A Nanobody on the Aromatic Face of a DinB-like Domain

The target was a DinB-like domain-containing protein, and the binder was a nanobody of 122 residues. The surface it covered was built from helices and the loops between them. Aromatic side chains dominated its centre, and acidic residues lay toward one side. Every structure and every outcome described here was computed; nothing was measured at the bench, so the effects remain predictions.

Target sequence: MERAQLVKHLMGGEAFMPIDKVLKEVSFDKIGERLHGLPYSFYEVFYHITYTQKDILDYITLDDYKTPKWPEGYWDKKRSPKTKEEWEELKSNFFKERQDLAAYILNENNDLNKPVKNSEDHTLLRELLLVVEHNAYHTGQLILLLRLLGDH
Starting nanobody: QVQLQESGGGLVQAGGSLRLSCAASGTIGAMDAMGWYRQAPGKEREFVATITSRGGPDYADSVKGRFTISRDNAKNTVYLQMNSLKPEDTAVYYCAVREDGYYSPESTYTYWGQGTQVTVSS

In the starting model, the first binding loop (CDR1) placed Met31 on Trp70 and Tyr74 of the target, with Ala33 also against Trp70. In CDR2, Arg54 formed salt bridges with target Asp55 and Glu127. The long CDR3 reached the rest of the site: Arg98 contacted Trp70 and Pro71 and paired with Glu72, while Tyr102 and Tyr103 met Tyr137 and Tyr40. Each design below was compared with the incumbent, the best design up to that point, which at first was the starting nanobody.

1. Against the incumbent, the Met31→Phe + Asp32→Asn + Ser104→Tyr design was predicted to win on affinity, and it became the new incumbent. In CDR1, Met31 had rested on target Trp70 and Tyr74; Phe31 contacted Thr52, Trp70 and Leu130. Residue 32 stayed at the margin of Trp70. In CDR3, Ser104 had made only slight contact, whereas Tyr104 lay against Pro39 and Tyr40. The added aromatic surface may have helped, but the three replacements were not separated.

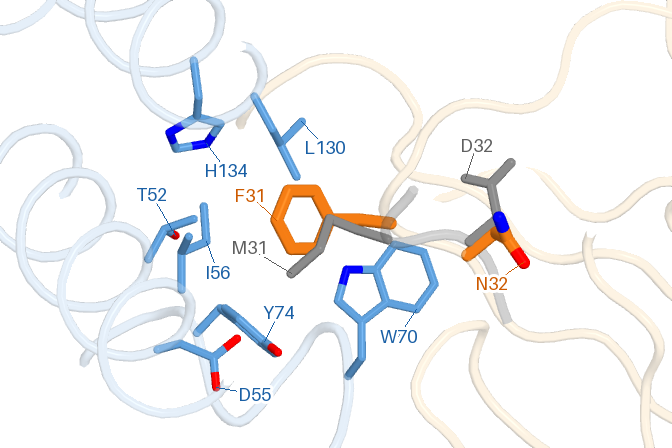
Met31→Phe + Asp32→Asn near target Thr52, Trp70 and Leu130, with the old side chains in gray, the new ones in orange and the target's residues in blue. The close-ups each come from a single predicted structure, whose polar contacts are dashed; some don't hold up in repeat predictions, and the text doesn't count them.

2. The modelled complex suggested that Phe31→Met + Tyr103→Trp, versus the incumbent, greatly loosened binding to the target; the incumbent was retained. Phe31 had been packed among Thr52, Trp70 and Leu130, and Tyr103 in CDR3 against Tyr137 and His138. Neither new side chain could be placed reliably. Methionine gives up an aromatic ring and tryptophan adds bulk, but the pair does not show which mattered.

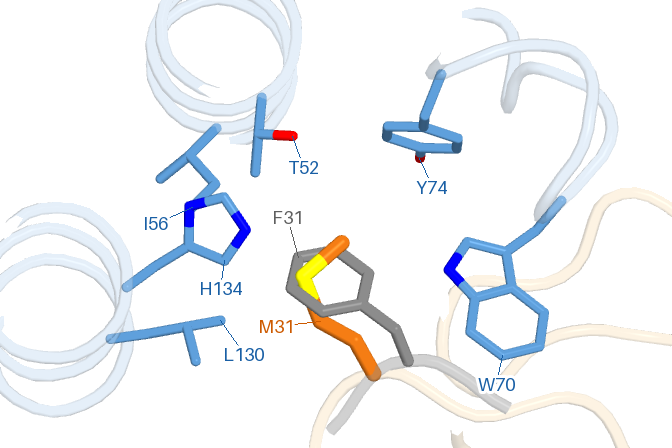
Phe31→Met beside target Thr52, Trp70 and Leu130.

3. In the Phe31→Val + Gly56→Arg design, recognition of the target was predicted to be far poorer, and the incumbent stood. Valine is smaller than phenylalanine and has no ring, so it probably filled less of the space by Trp70 and Leu130. Gly56, in CDR2, had only grazed target Thr67, and arginine there brought both size and charge. With no dependable placement for either newcomer, the loss cannot be divided between them.

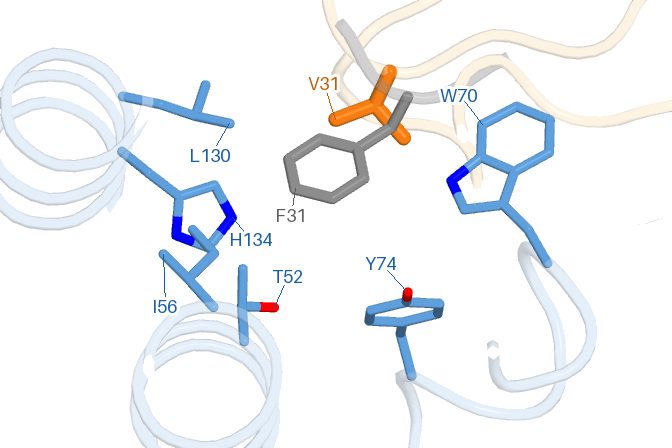
Phe31→Val beside target Thr52, Trp70 and Leu130.

4. As far as binding the target goes, Tyr104→Ile was predicted to be detrimental, and it was not carried forward. This was a single replacement, so the effect belongs to position 104 in CDR3. Tyr104 had covered target Pro39 and Tyr40; the position of Ile104 was uncertain. Isoleucine has neither a ring nor a polar group, which may explain the loss.

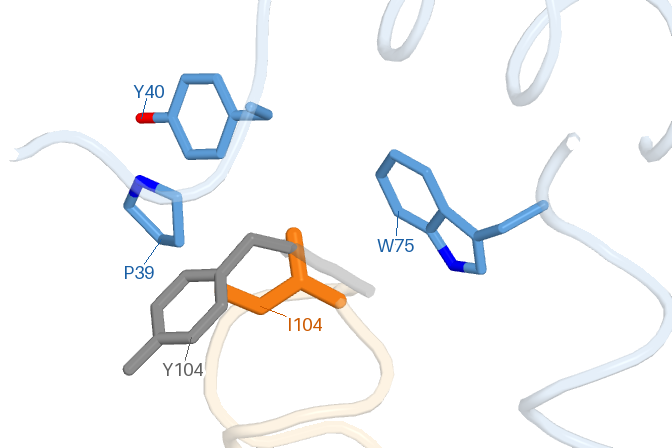
Tyr104→Ile near target Pro39, Tyr40 and Trp75.

5. The design bearing Arg98→Ile + Tyr104→Met was predicted to underperform the incumbent, which was kept. Arg98, near the start of CDR3, had lain against target Trp70 and Pro71 and formed a salt bridge with Glu72. Isoleucine carries no charge and could not keep that bridge. Met104 also replaced the aromatic contact with Pro39 and Tyr40, so the two contributions remain entangled.

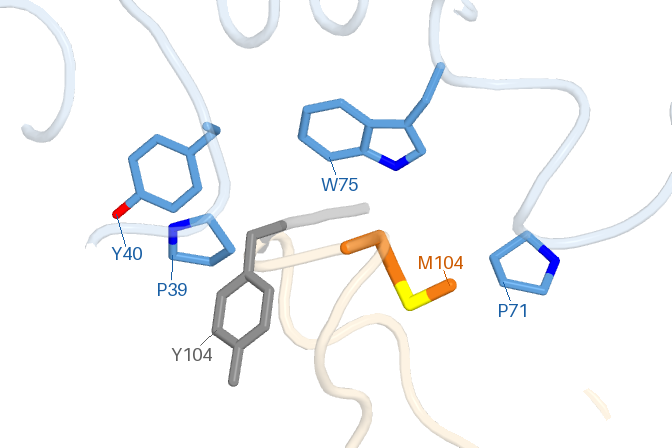
Tyr104→Met near target Pro39, Tyr40 and Trp75.

6. The Ser53→His replacement was predicted to enhance affinity for the target, and this design became the incumbent. Ser53, in CDR2, had scarcely met target His122. His53 instead lay against Trp70 and Tyr74 and formed a hydrogen bond with Tyr74. An aromatic, polar side chain plausibly suits that pair. The gain came despite the modelled loss of salt bridges from Asp58 to Lys69 and from Arg98 to Glu72.

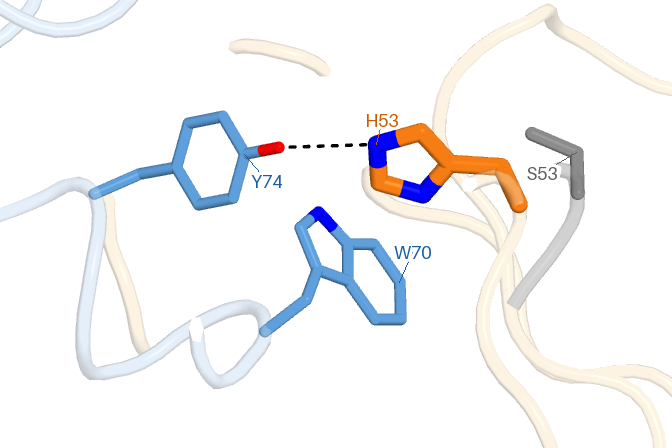
Ser53→His beside target Trp70 and Tyr74.

7. Against the incumbent, the Arg98→Thr + Glu99→Tyr design was predicted to lose on affinity by a wide margin, and it was set aside. Arg98 had been in contact with target Trp70 and Pro71; its neighbour Glu99 had only skirted Trp70. Threonine is shorter than arginine and probably covered less of this surface. The effect of Tyr99 cannot be told apart from it, as neither new side chain had a trustworthy position.

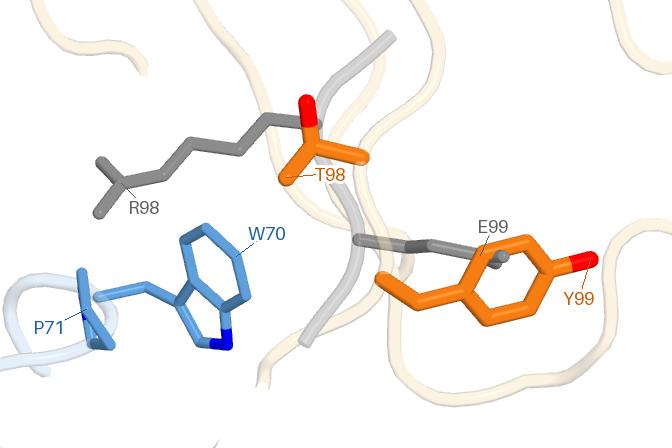
Arg98→Thr + Glu99→Tyr near target Trp70 and Pro71.

8. The modelled complex suggested that Phe31→Tyr + Tyr102→Trp + Tyr103→Arg, versus the incumbent, loosened binding to the target, so the incumbent remained. Tyr31 kept Thr52, Trp70 and Leu130 but not His134. Trp102 gained contacts with Leu130 and His134, plus hydrogen bonds from its backbone to His48 and His138. Arg103 made only light contacts where Tyr103 had packed on Tyr137. His53 also lost its contacts with Trp70 and Tyr74, a possible reason that the new interactions did not pay.

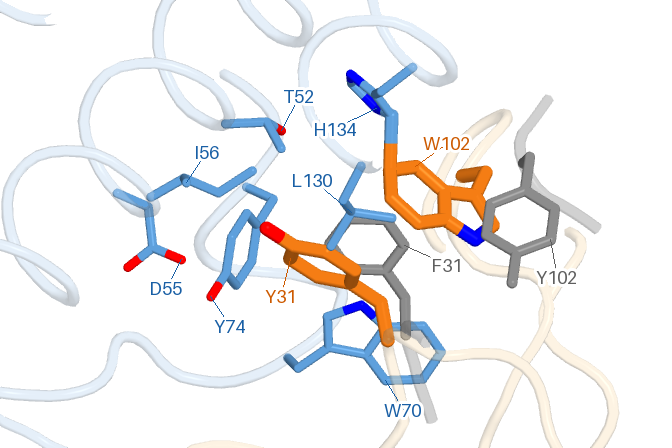
Phe31→Tyr + Tyr102→Trp near target Thr52, Trp70, Leu130 and His134.

9. In the Ala30→Glu + Tyr103→Trp + Tyr104→Pro design, recognition of the target was predicted to be much poorer, and the incumbent was unchanged. Ala30, in CDR1, had touched target Leu130, a nonpolar neighbour to which a charged glutamate seems poorly matched. Tyr103 had met Tyr137, and Tyr104 had covered Pro39, Tyr40 and Trp75. None of the three replacements settled into a reliable position, and their effects cannot be separated.

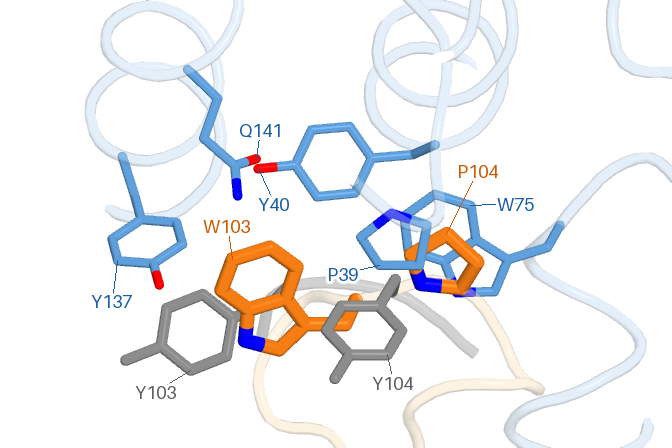
Tyr103→Trp + Tyr104→Pro near target Pro39, Tyr40, Trp75 and Tyr137.

10. As far as binding the target goes, Asn32→Asp + Tyr104→Ser + Pro105→Arg was predicted to be strongly detrimental, and it was not adopted. Asn32 had made only marginal contact with target Trp70, while Tyr104 and Pro105 had both packed on Trp75. Serine is much smaller than tyrosine, which probably cost contact there. How much the new charges at 32 and 105 added is unknown.

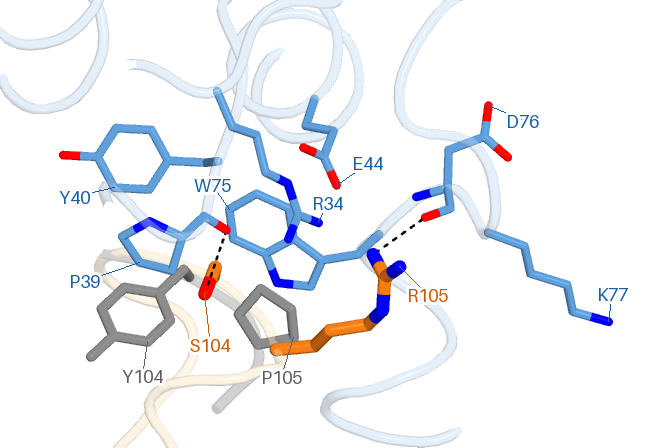
Tyr104→Ser + Pro105→Arg near target Pro39, Tyr40 and Trp75.

11. The design bearing Tyr104→Asp was predicted to perform about the same as the incumbent, which was therefore kept. This single replacement shed the contacts with target Tyr40 and Trp75 and retained only Pro39. The contacts alone do not explain why so little changed. Aspartate is polar, however, and that may partly make up for the lost ring.

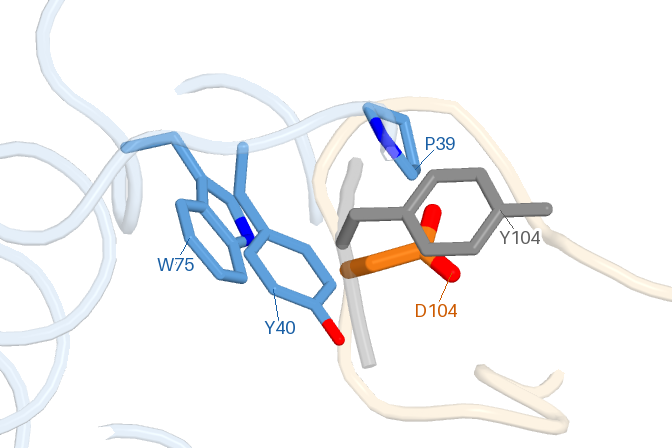
Tyr104→Asp near target Pro39, Tyr40 and Trp75.

12. The Gly29→Phe + Tyr103→Ile replacement was predicted to enhance affinity for the target, and the design became the incumbent. Residue 29, in CDR1, had no steady target contact before or after. Ile103 packed on Tyr40 as well as Tyr137, where Tyr103 had met only Tyr137. A compact nonpolar side chain may fit between those rings, although a contribution from Phe29 cannot be excluded.

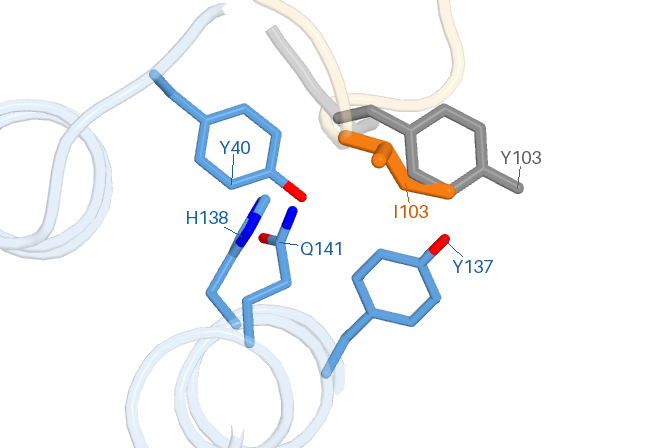
Tyr103→Ile near target Tyr40, Tyr137 and His138.

13. Against the incumbent, the Ala33→Pro + Glu106→Arg design was predicted to lose on affinity by a large margin, and it went no further. Ala33, in CDR1, had packed on target Trp70. Proline restricts the backbone and may have disturbed the loop. Glu106, in CDR3, had no steady target contact, so the contacts offer no account of its part.

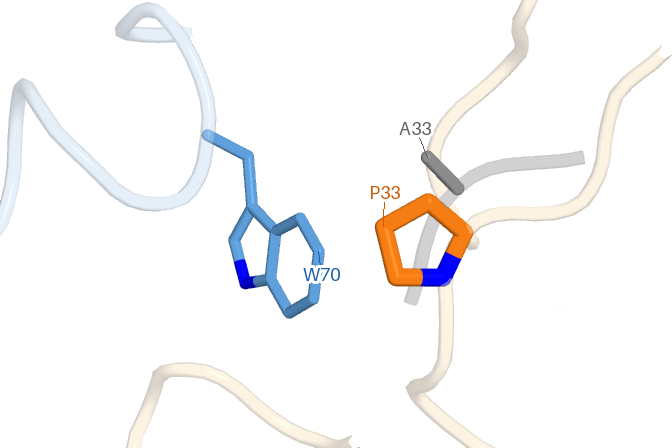
Ala33→Pro beside target Trp70.

14. The modelled complex suggested that Asn32→Asp + Ile103→Tyr, versus the incumbent, greatly loosened binding to the target, and the incumbent stayed in place. Both positions returned to their starting residues. Ile103 had packed on target Tyr40 and Tyr137, while Asn32 had only brushed Trp70. Tyrosine is bulkier and more polar than isoleucine, which may have cost some fit, but the added charge at 32 is an equally open explanation.

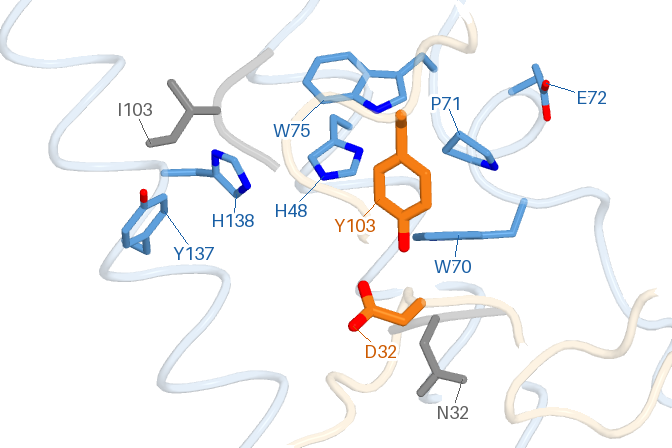
Asn32→Asp + Ile103→Tyr near target Trp70, Tyr137 and His138, with the variant laid onto the earlier design's pose.

15. In the Arg54→His + Ile103→Met design, recognition of the target was predicted to be better, and it became the incumbent. Arg54, in CDR2, had bridged target Asp55 and Glu127 but also sat close to the like-charged Arg126. His54 gave up the salt bridges, kept hydrogen bonds with Asp55 and Tyr65, and packed on Ile56, Tyr59 and Tyr65. Met103 packed on His134, Tyr137 and His138. Relief from the repulsion by Arg126 is one plausible reason, though the two replacements were not tested apart.

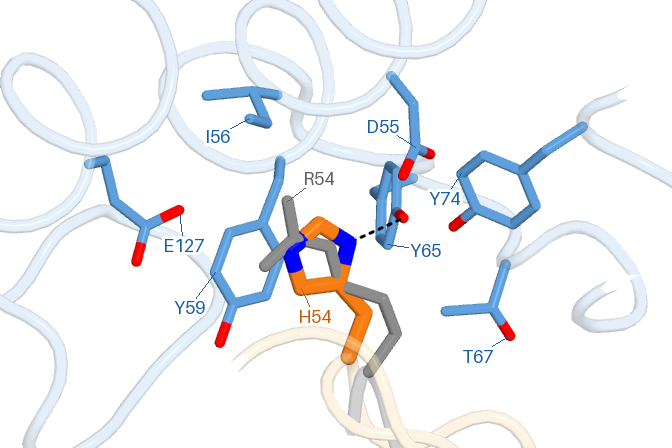
Arg54→His near target Asp55, Ile56, Tyr59 and Tyr65.

16. As far as binding the target goes, His54→Arg + Pro105→Leu was predicted to be strongly detrimental, and the incumbent was kept. Arginine at 54 restored the positive charge near target Arg126, a likely handicap. Pro105, in CDR3, had packed on Trp75, and leucine there had no dependable position. The share of each replacement is unresolved.

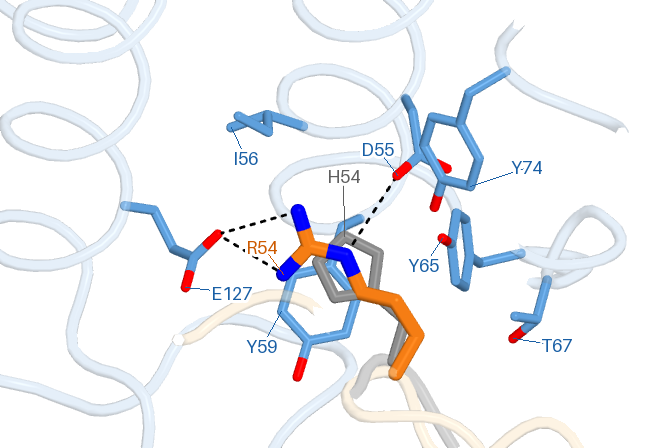
His54→Arg near target Asp55, Ile56, Tyr59 and Tyr65.

The best design overall was therefore the one from the fifteenth paragraph, predicted to bind far better than the starting nanobody, with moderate confidence in its modelled interface.

Final nanobody: QVQLQESGGGLVQAGGSLRLSCAASGTIFAFNAMGWYRQAPGKEREFVATITHHGGPDYADSVKGRFTISRDNAKNTVYLQMNSLKPEDTAVYYCAVREDGYMYPESTYTYWGQGTQVTVSS

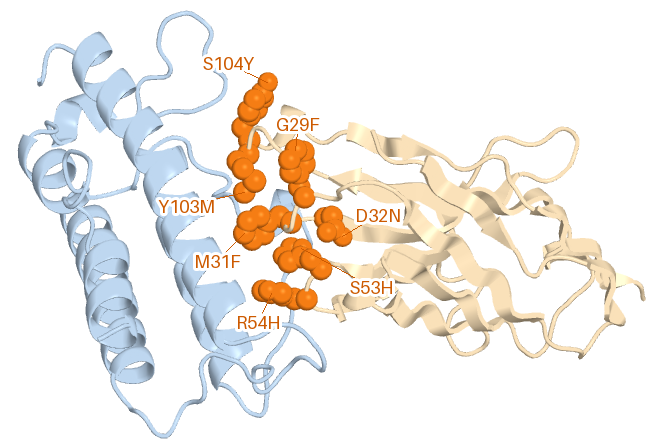
The whole final complex, with the target in pale blue, the binder in pale orange and the side chains that differ from the start as orange spheres.

What this target appeared to want was a largely aromatic and nonpolar interface centred on its Trp70, with polar contacts at the edges. The predictions favored phenylalanine at 31; methionine, valine and tyrosine all appeared in weaker designs, though always with other changes. Histidine at 53 had the clearest support, having been tested alone. Histidine at 54 was favored over arginine in both directions, each time with a companion replacement. At 103, isoleucine and then methionine accompanied gains, while tryptophan, arginine and a return to tyrosine accompanied losses. Position 104 accepted tyrosine or aspartate about equally, but isoleucine alone was worse. Arg98, Ala33 and Pro105 are best left in place, since every design that altered them was predicted to be weaker, although none was altered alone. Asparagine at 32 also looks safer than aspartate, with the same reservation. The predictions thus advise against trimming the side chains around Trp70, and against adding charge or bulk at several contact positions at once.